Fitting a nanobody to a sugar transporter subunit

The surface this nanobody covers runs across beta strands, neighboring helices and the N-terminus of its target, PTS sugar transporter subunit IIB from Amedibacillus dolichus. It mixes nonpolar side chains with several acidic ones. All structures here are computed, and every verdict on binding is a prediction from the modeled interface, not a measurement.

The target: MINILLVCSAGMSTSMLMRKMQNEASARGVEAHIWAVGGVNAREAVDAADVVLLGPQIRFQKSSIEDMAKGKPVAVIDMESYGCMNGAKVLDFAIELYNNVAH

The starting nanobody: EVQLVESGGGLVQTGDSLRLSCAASGSISSRALMAWFRQAPGKQRELVARVDGGGKAKYADFAKVRFTISRDTAKQTVYLQMSSLRPEDTAVYYCAVFQGWHIYWGQGTQVTVSS

Folding the sequences together gives this model.
């Protein structure tokens, strides 16, 4: 199972993106768990995750979160995919990141 | 609302084993990530181990050899089998569940390892 953490502002847009990502994973038969935190106490969530995706609004925190991640992939979701809630494209991005690192 | 209750902590000697349990009340997804963290006095809370909904486990370096995490999805319960305990394992051990927008935490169970 790929454990994908979103670090974002809480809101309907992010919640809908998470739902679309989970629906796409289920439709493909990909085992994935998608969850989110709002930035506070991110360390514990990052420690538990396989892949960390950042909402565009918090891109300035990328270096800090990479330090917590200890080599796990951390990336910022592109503005277009986030704004359009393109769950399939964001899921593709997370899987690519996951596959590009040692497990 | 999800509530987590840890049990199994206590005072033991170096070399002993303990098994921690954590039962969730309320509804958790079978996909939810379950984990054990620990916090020693004056230190940050650190990941010990986590197990995903598919049963795949990952461990902190200090735990890889001596500790085993497992889960019973039907009982919504996660376990930590700790062996070859050392004084530096002394900490409060916390159960955690990651789903949606939440990290749910238990109250913690004290593990004390005497020399």
């Amino acid at each position: 199972m790929i454990n994908i953490l979103l670090v974002c502002s809480a809101g309907m847009s992010t919640s809908m993106l998470m739902r679309k990502m989970q629906n796409e994973a289920s439709a493909r038969g990909v085992e994935a768990h998608i969850w989110a935190v709002g930035g506070v106490n991110a360390r514990e969530a990052v420690d538990a995750a396989d892949v960390v995706l950042l909402g565009p609004q918090i891109r300035f925190q990328k270096s800090s979160i990479e330090d917590m991640a200890k080599g796990k992939p951390v990336a910022v979701i592109d503005m277009e995919s986030y704004g359009c809630m393109n769950g399939a494209k964001v899921l593709d991005f997370a899987i690519e990141l996951y596959n590009n690192v040692a497990h | 609302e999800v509530q987590l209750v840890e049990s199994g902590g206590g005072l033991v000697q170096t070399g002993d084993s303990l098994r921690l349990s954590c039962a969730a009340s309320g509804s958790i997804s079978s996909r939810a990530l379950m984990a054990w963290f620990r916090q020693a006095p004056g230190k940050q809370r650190e990941l010990v181990a986590r197990v995903d909904g598919g049963g795949k486990a990952k461990y902190a370096d200090f735990a890889k050899v001596r500790f085993t995490i497992s889960r019973d999805t039907a009982k919504q319960t996660v376990y930590l089998q700790m062996s070859s305990l050392r004084p530096e394992d002394t900490a409060v051990y916390y159960c955690a569940v990651f789903q949606g927008w939440h990290i749910y935490w238990g109250q913690g169970t004290q593990v004390t390892v005497s020399s």

Residues are numbered sequentially, not by an antibody scheme. Mutations are always in the binder, and each variant is compared with its parent, the best design so far.

What happens with G54S in CDR2 plus F98L and W101E in CDR3? Predicted affinity rises. Tryptophan 101 spreads across the target from C8 to V37, while glutamate keeps just a hydrogen bond to S15 and contact with M18. Leucine 98 holds on to target H33 and W35 but loses E44, A45 and A48, and serine 54 only grazes the target. These mostly shrinking contacts don't explain the gain. All three mutations carry forward.

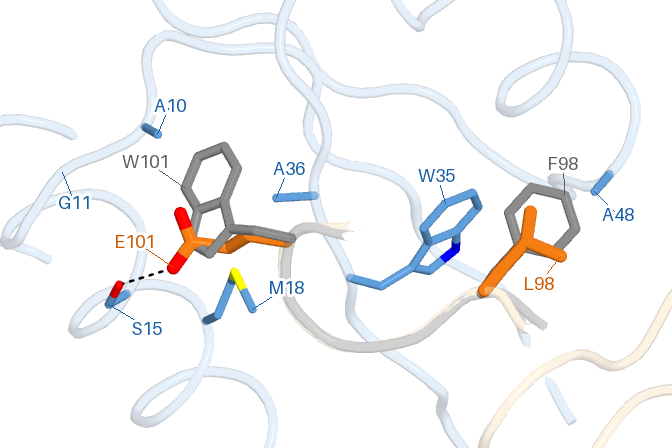
W101E and F98L near target S15, M18 and W35, with old side chains gray, new ones orange and target residues blue. The close-ups each come from a single predicted structure, whose polar contacts are dashed; the description keeps to bonds found in a majority of the models.

How do R31L in CDR1 and R50A and K56E in CDR2 fare? Predicted affinity falls sharply, and the variant cannot be placed reliably. In the parent, R31 hydrogen-bonds to target S26, R50 forms a salt bridge with target D50, and K56 hardly participates. Removing three positive charges and adding a negative one plausibly suits this acidic patch poorly.

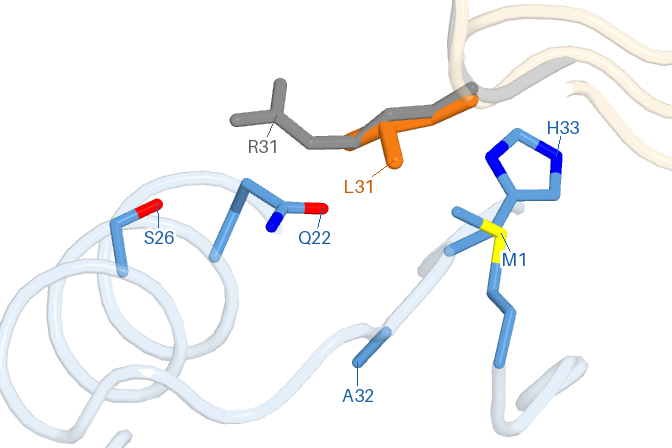
R31L laid onto the parent's pose, near target M1, Q22, S26 and H33.

What about two aromatics in CDR2, R50F and D52Y? The fall in predicted affinity is large. The binder gives up the salt bridge to target D50 and the hydrogen bond to N3, and adopts a different pose, with phenylalanine against target M79 and tyrosine brushing R59. The lost polar pairs may help set its orientation.

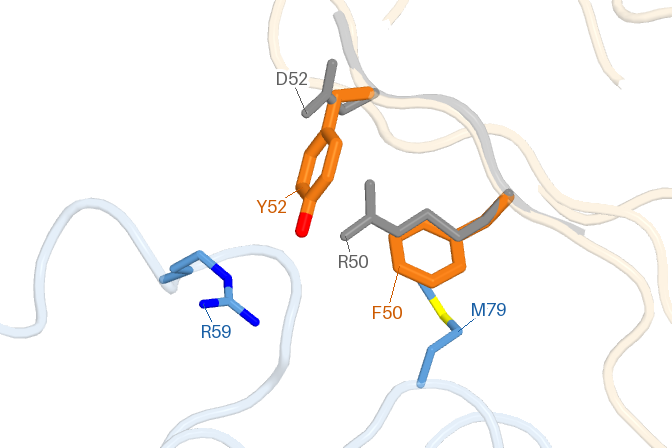
R50F and D52Y near target M79 and R59, with the parent laid onto the new pose.

Where do L33T, D52W and Q99S, one in each CDR, lead? Predicted affinity drops steeply, leaving no trustworthy pose. The parent's L33 rests against target N3, H33, W35 and A48, and threonine offers less nonpolar surface. Tryptophan cannot mimic aspartate's hydrogen bond to target N3, while Q99 has little contact to lose. Blame cannot be assigned within the trio.

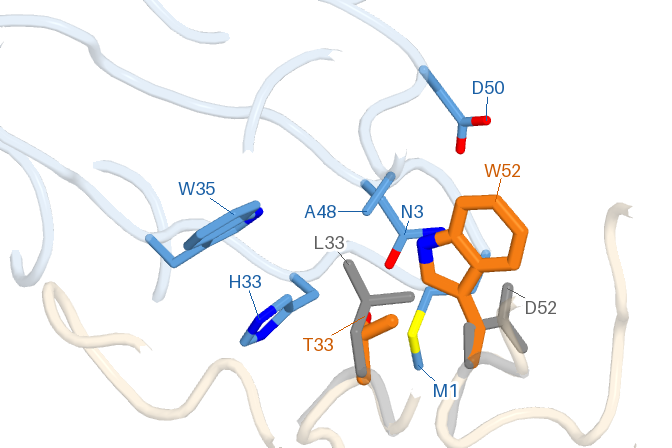
L33T and D52W laid onto the parent's pose, near target M1, N3, W35 and A48.

What if R31K, S54Y and I103V arrive together? Again predicted affinity falls a long way. Lysine keeps target M1 and H33 but loses Q22 and S26, and valine, in CDR3, trades target V37 and A45 for N41. Tyrosine leans on target M1 and E31 while the binder's nearby D52 loses its bond to N3, so the ring may displace CDR2.

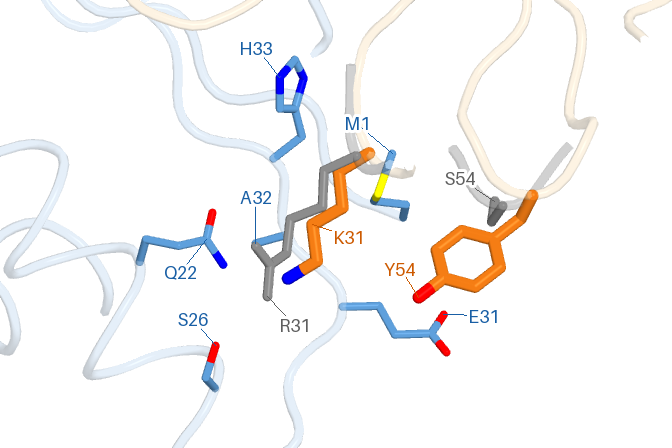
R31K and S54Y near target M1, Q22, S26 and E31.

What do L98F and I103T do to CDR3? They raise predicted affinity. The restored phenylalanine reaches beyond target W35 to E44, A45 and A48, whereas threonine gives up A45 and only skims V37. A ring spanning strand and helix is the likelier source of the gain, though neither mutation is tested alone. This variant becomes the parent.

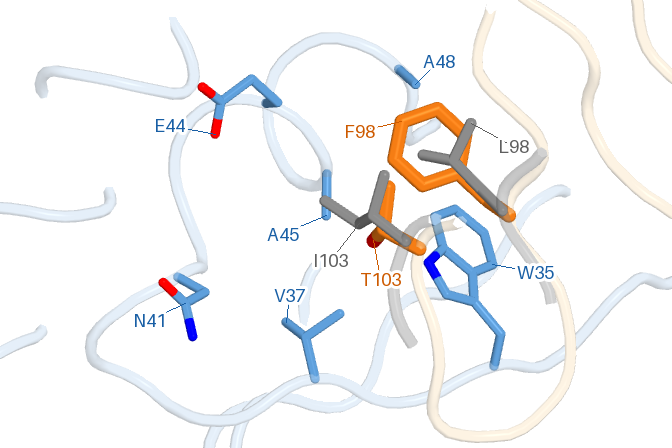
L98F and I103T near target W35, V37, E44, A45 and A48.

How does the parent respond to G53N and E101Y? Predicted affinity plunges, and no dependable pose emerges. The binder's G53 sits in CDR2, just within reach of target M1, and E101 hydrogen-bonds to the backbone of target S15. Asparagine could strain the loop, or tyrosine could fit poorly there, although the starting design accommodates tryptophan at 101.

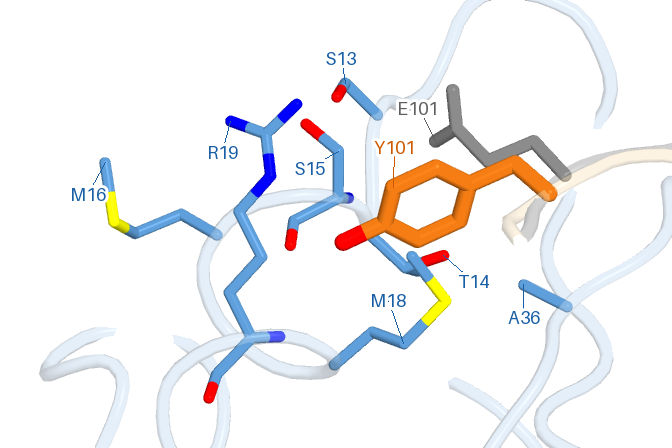
E101Y laid onto the parent's pose, near target S15, M18 and R19.

And R31I on its own? Predicted affinity rises. Isoleucine stays against target M1 and H33 but drops the Q22 contact and a backbone hydrogen bond to H33. A compact nonpolar side chain may suit the methionine better than a flexible, charged one, though the contacts alone don't account for the improvement. The mutation is kept.

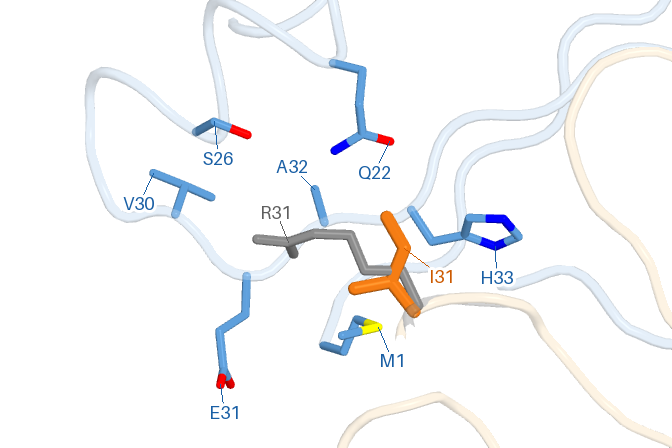
R31I near target M1, Q22 and H33.

What comes of I31S, L33Y and G100F? A steep fall in predicted affinity, with no reliable placement. Serine removes the nonpolar surface facing target M1 and H33, and tyrosine may overfill leucine's place beside target W35. Phenylalanine adds bulk where the binder's CDR3 backbone hydrogen-bonds to that of target A36. Any of these could contribute.

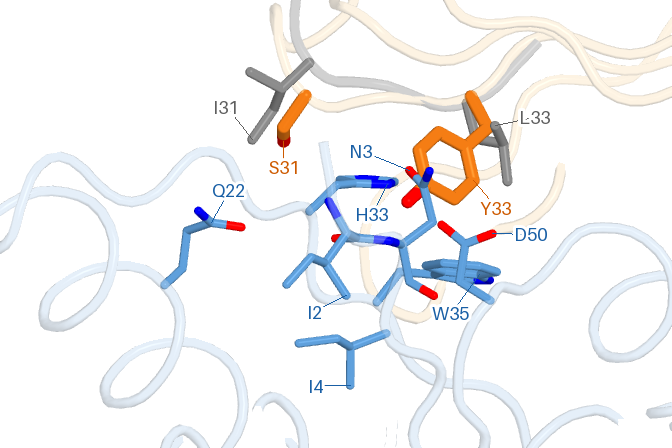
L33Y and I31S laid onto the parent's pose, near target N3, H33 and W35.

What does K56N do? Predicted affinity holds about level. Lysine's faint contact with target Y98 gives way to an equally faint one with M1, and the binder's S54 gains a hydrogen bond to target E31. Position 56 looks peripheral, and the parent stays.

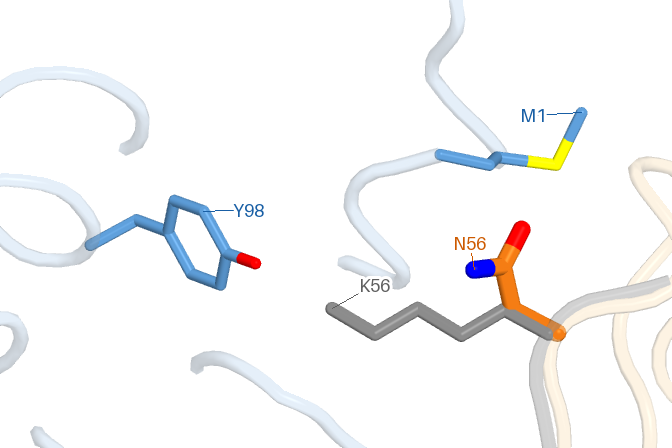
K56N near target M1 and Y98.

What about D52W, this time alone? Predicted affinity falls sharply. Tryptophan still touches target M1, but the hydrogen bond to N3 disappears and the binder's I31 loses its own contact with M1. The site seems to need a short polar side chain, and this mutation could by itself explain much of the earlier fall with L33T and Q99S.

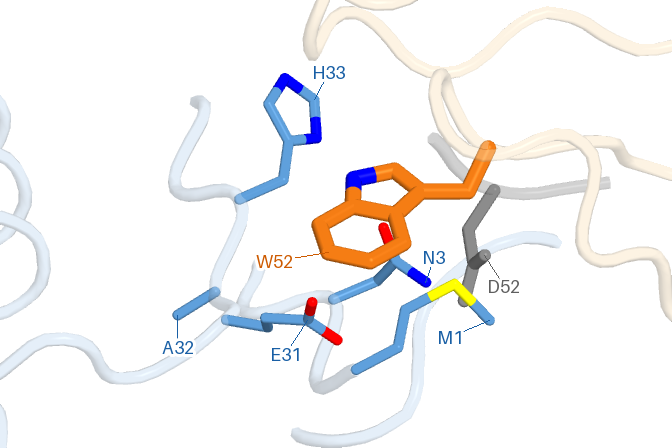
D52W near target M1, N3 and H33.

How do S54F and E101L perform as a pair? Predicted affinity falls. Leucine keeps contact with target S15 and M18 but cannot hydrogen-bond. Phenylalanine reaches target M1 and E31, and the bond between binder D52 and target N3 is lost, just as in the S54Y variant. That repetition suggests a ring at 54 disturbs its neighbor, though E101L may also cost something.

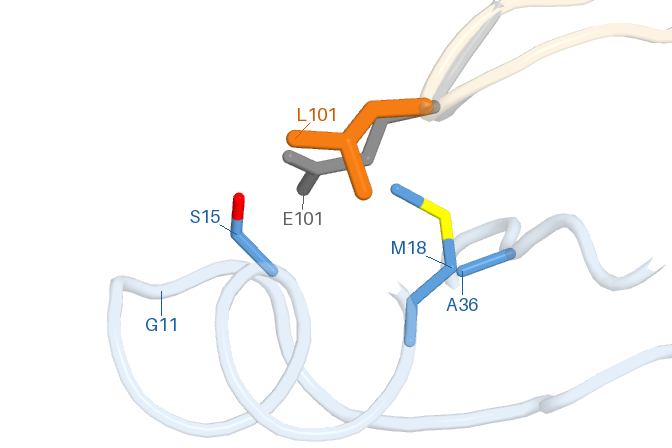
E101L near target S15, M18 and A36.

What changes with G100L? Predicted affinity is essentially unmoved. The backbone hydrogen bond to target A36 survives, and leucine adds contact with M18 to no evident benefit. Glycine is apparently not essential, but the parent retains it.

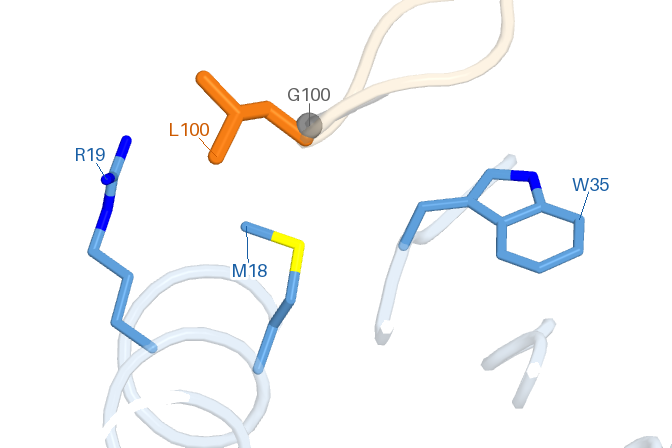
G100L near target M18, R19 and W35.

And K56S? Predicted affinity stays about the same. Serine gives up lysine's glancing contact with target Y98 and finds no lasting replacement, again suggesting that this position contributes little. The parent is unchanged.

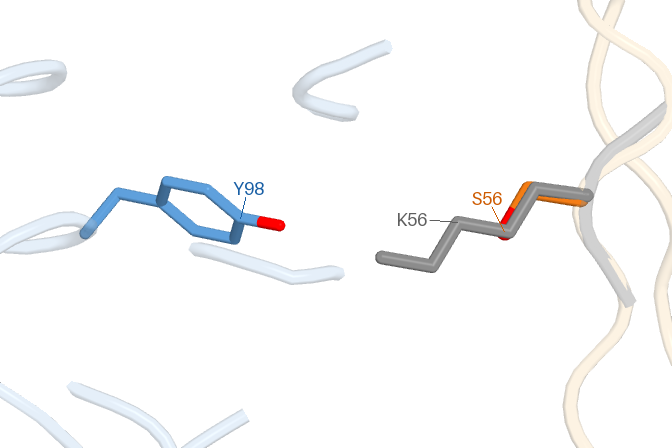
K56S near target Y98.

What follows from K58G in CDR2 and Q99D in CDR3? Predicted affinity goes down. Glycine removes the lysine's salt bridge with target D50, aspartate only brushes target H33, and the binder's F98 loses target E44. A new hydrogen bond from binder K56 to target Y98 evidently doesn't compensate. The missing salt bridge is a plausible cause, but it is not isolated.

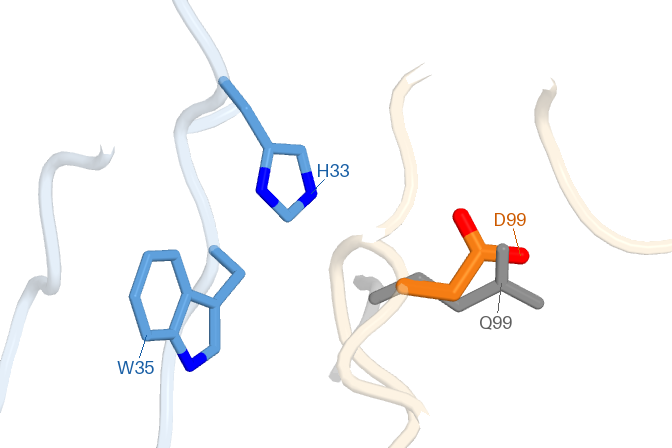
Q99D near target H33 and W35.

What does F98W do? It leaves predicted affinity about where it was. Tryptophan covers the same target W35, E44, A45 and A48, though the backbone hydrogen bond to H33 goes and the binder's L33 loses target N3. Either ring seems to serve, and phenylalanine stays.

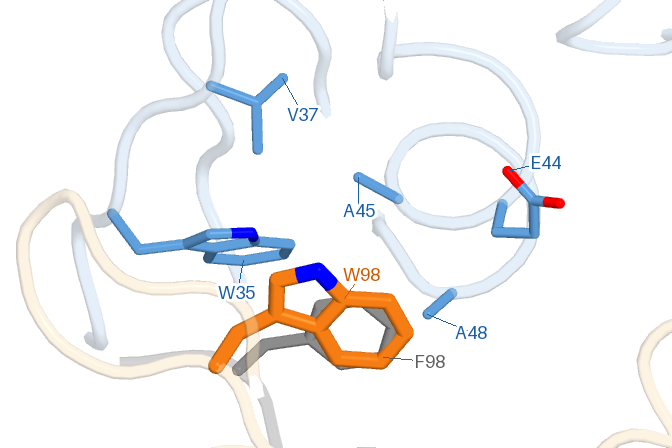
F98W near target W35, E44, A45 and A48.

The best design overall carries R31I, G54S, W101E and I103T. Its modeled interface is confident, and its predicted affinity is far above that of the start.

Its sequence: EVQLVESGGGLVQTGDSLRLSCAASGSISSIALMAWFRQAPGKQRELVARVDGSGKAKYADFAKVRFTISRDTAKQTVYLQMSSLRPEDTAVYYCAVFQGEHTYWGQGTQVTVSS

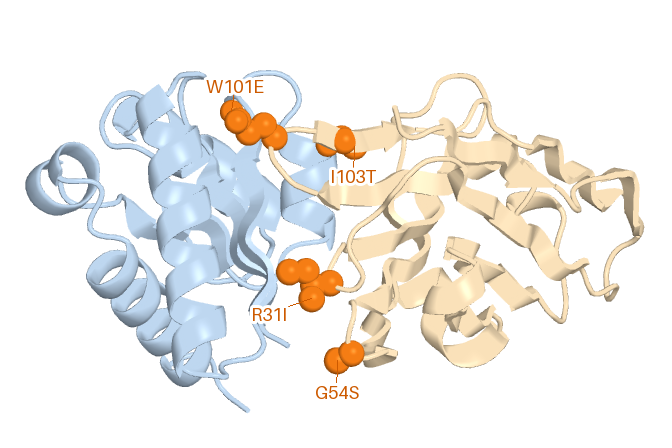
The whole final complex, with the target pale blue, the binder pale orange and side chains that differ from the start as orange spheres.

The predictions favor a nonpolar center on target W35 and A48, supplied by leucine at binder position 33 and an aromatic ring at 98. Around it they favor matched polar partners: aspartate at 52 for target N3, and positive side chains at 50 and 58 for target D50. Isoleucine at 31 suits target M1 and H33, glutamate at 101 serves for S15, and the backbone at 100 pairs with A36. The binder's framework F37, R45 and W105 also meet target E44, though they are never varied.

Binder positions 56 and 100 tolerate the single substitutions tried, without predicted gain. The changes to avoid are a bulky ring at 52 and, on the less direct evidence of combined mutations, a ring at 54 or removal of the positive charges facing target D50.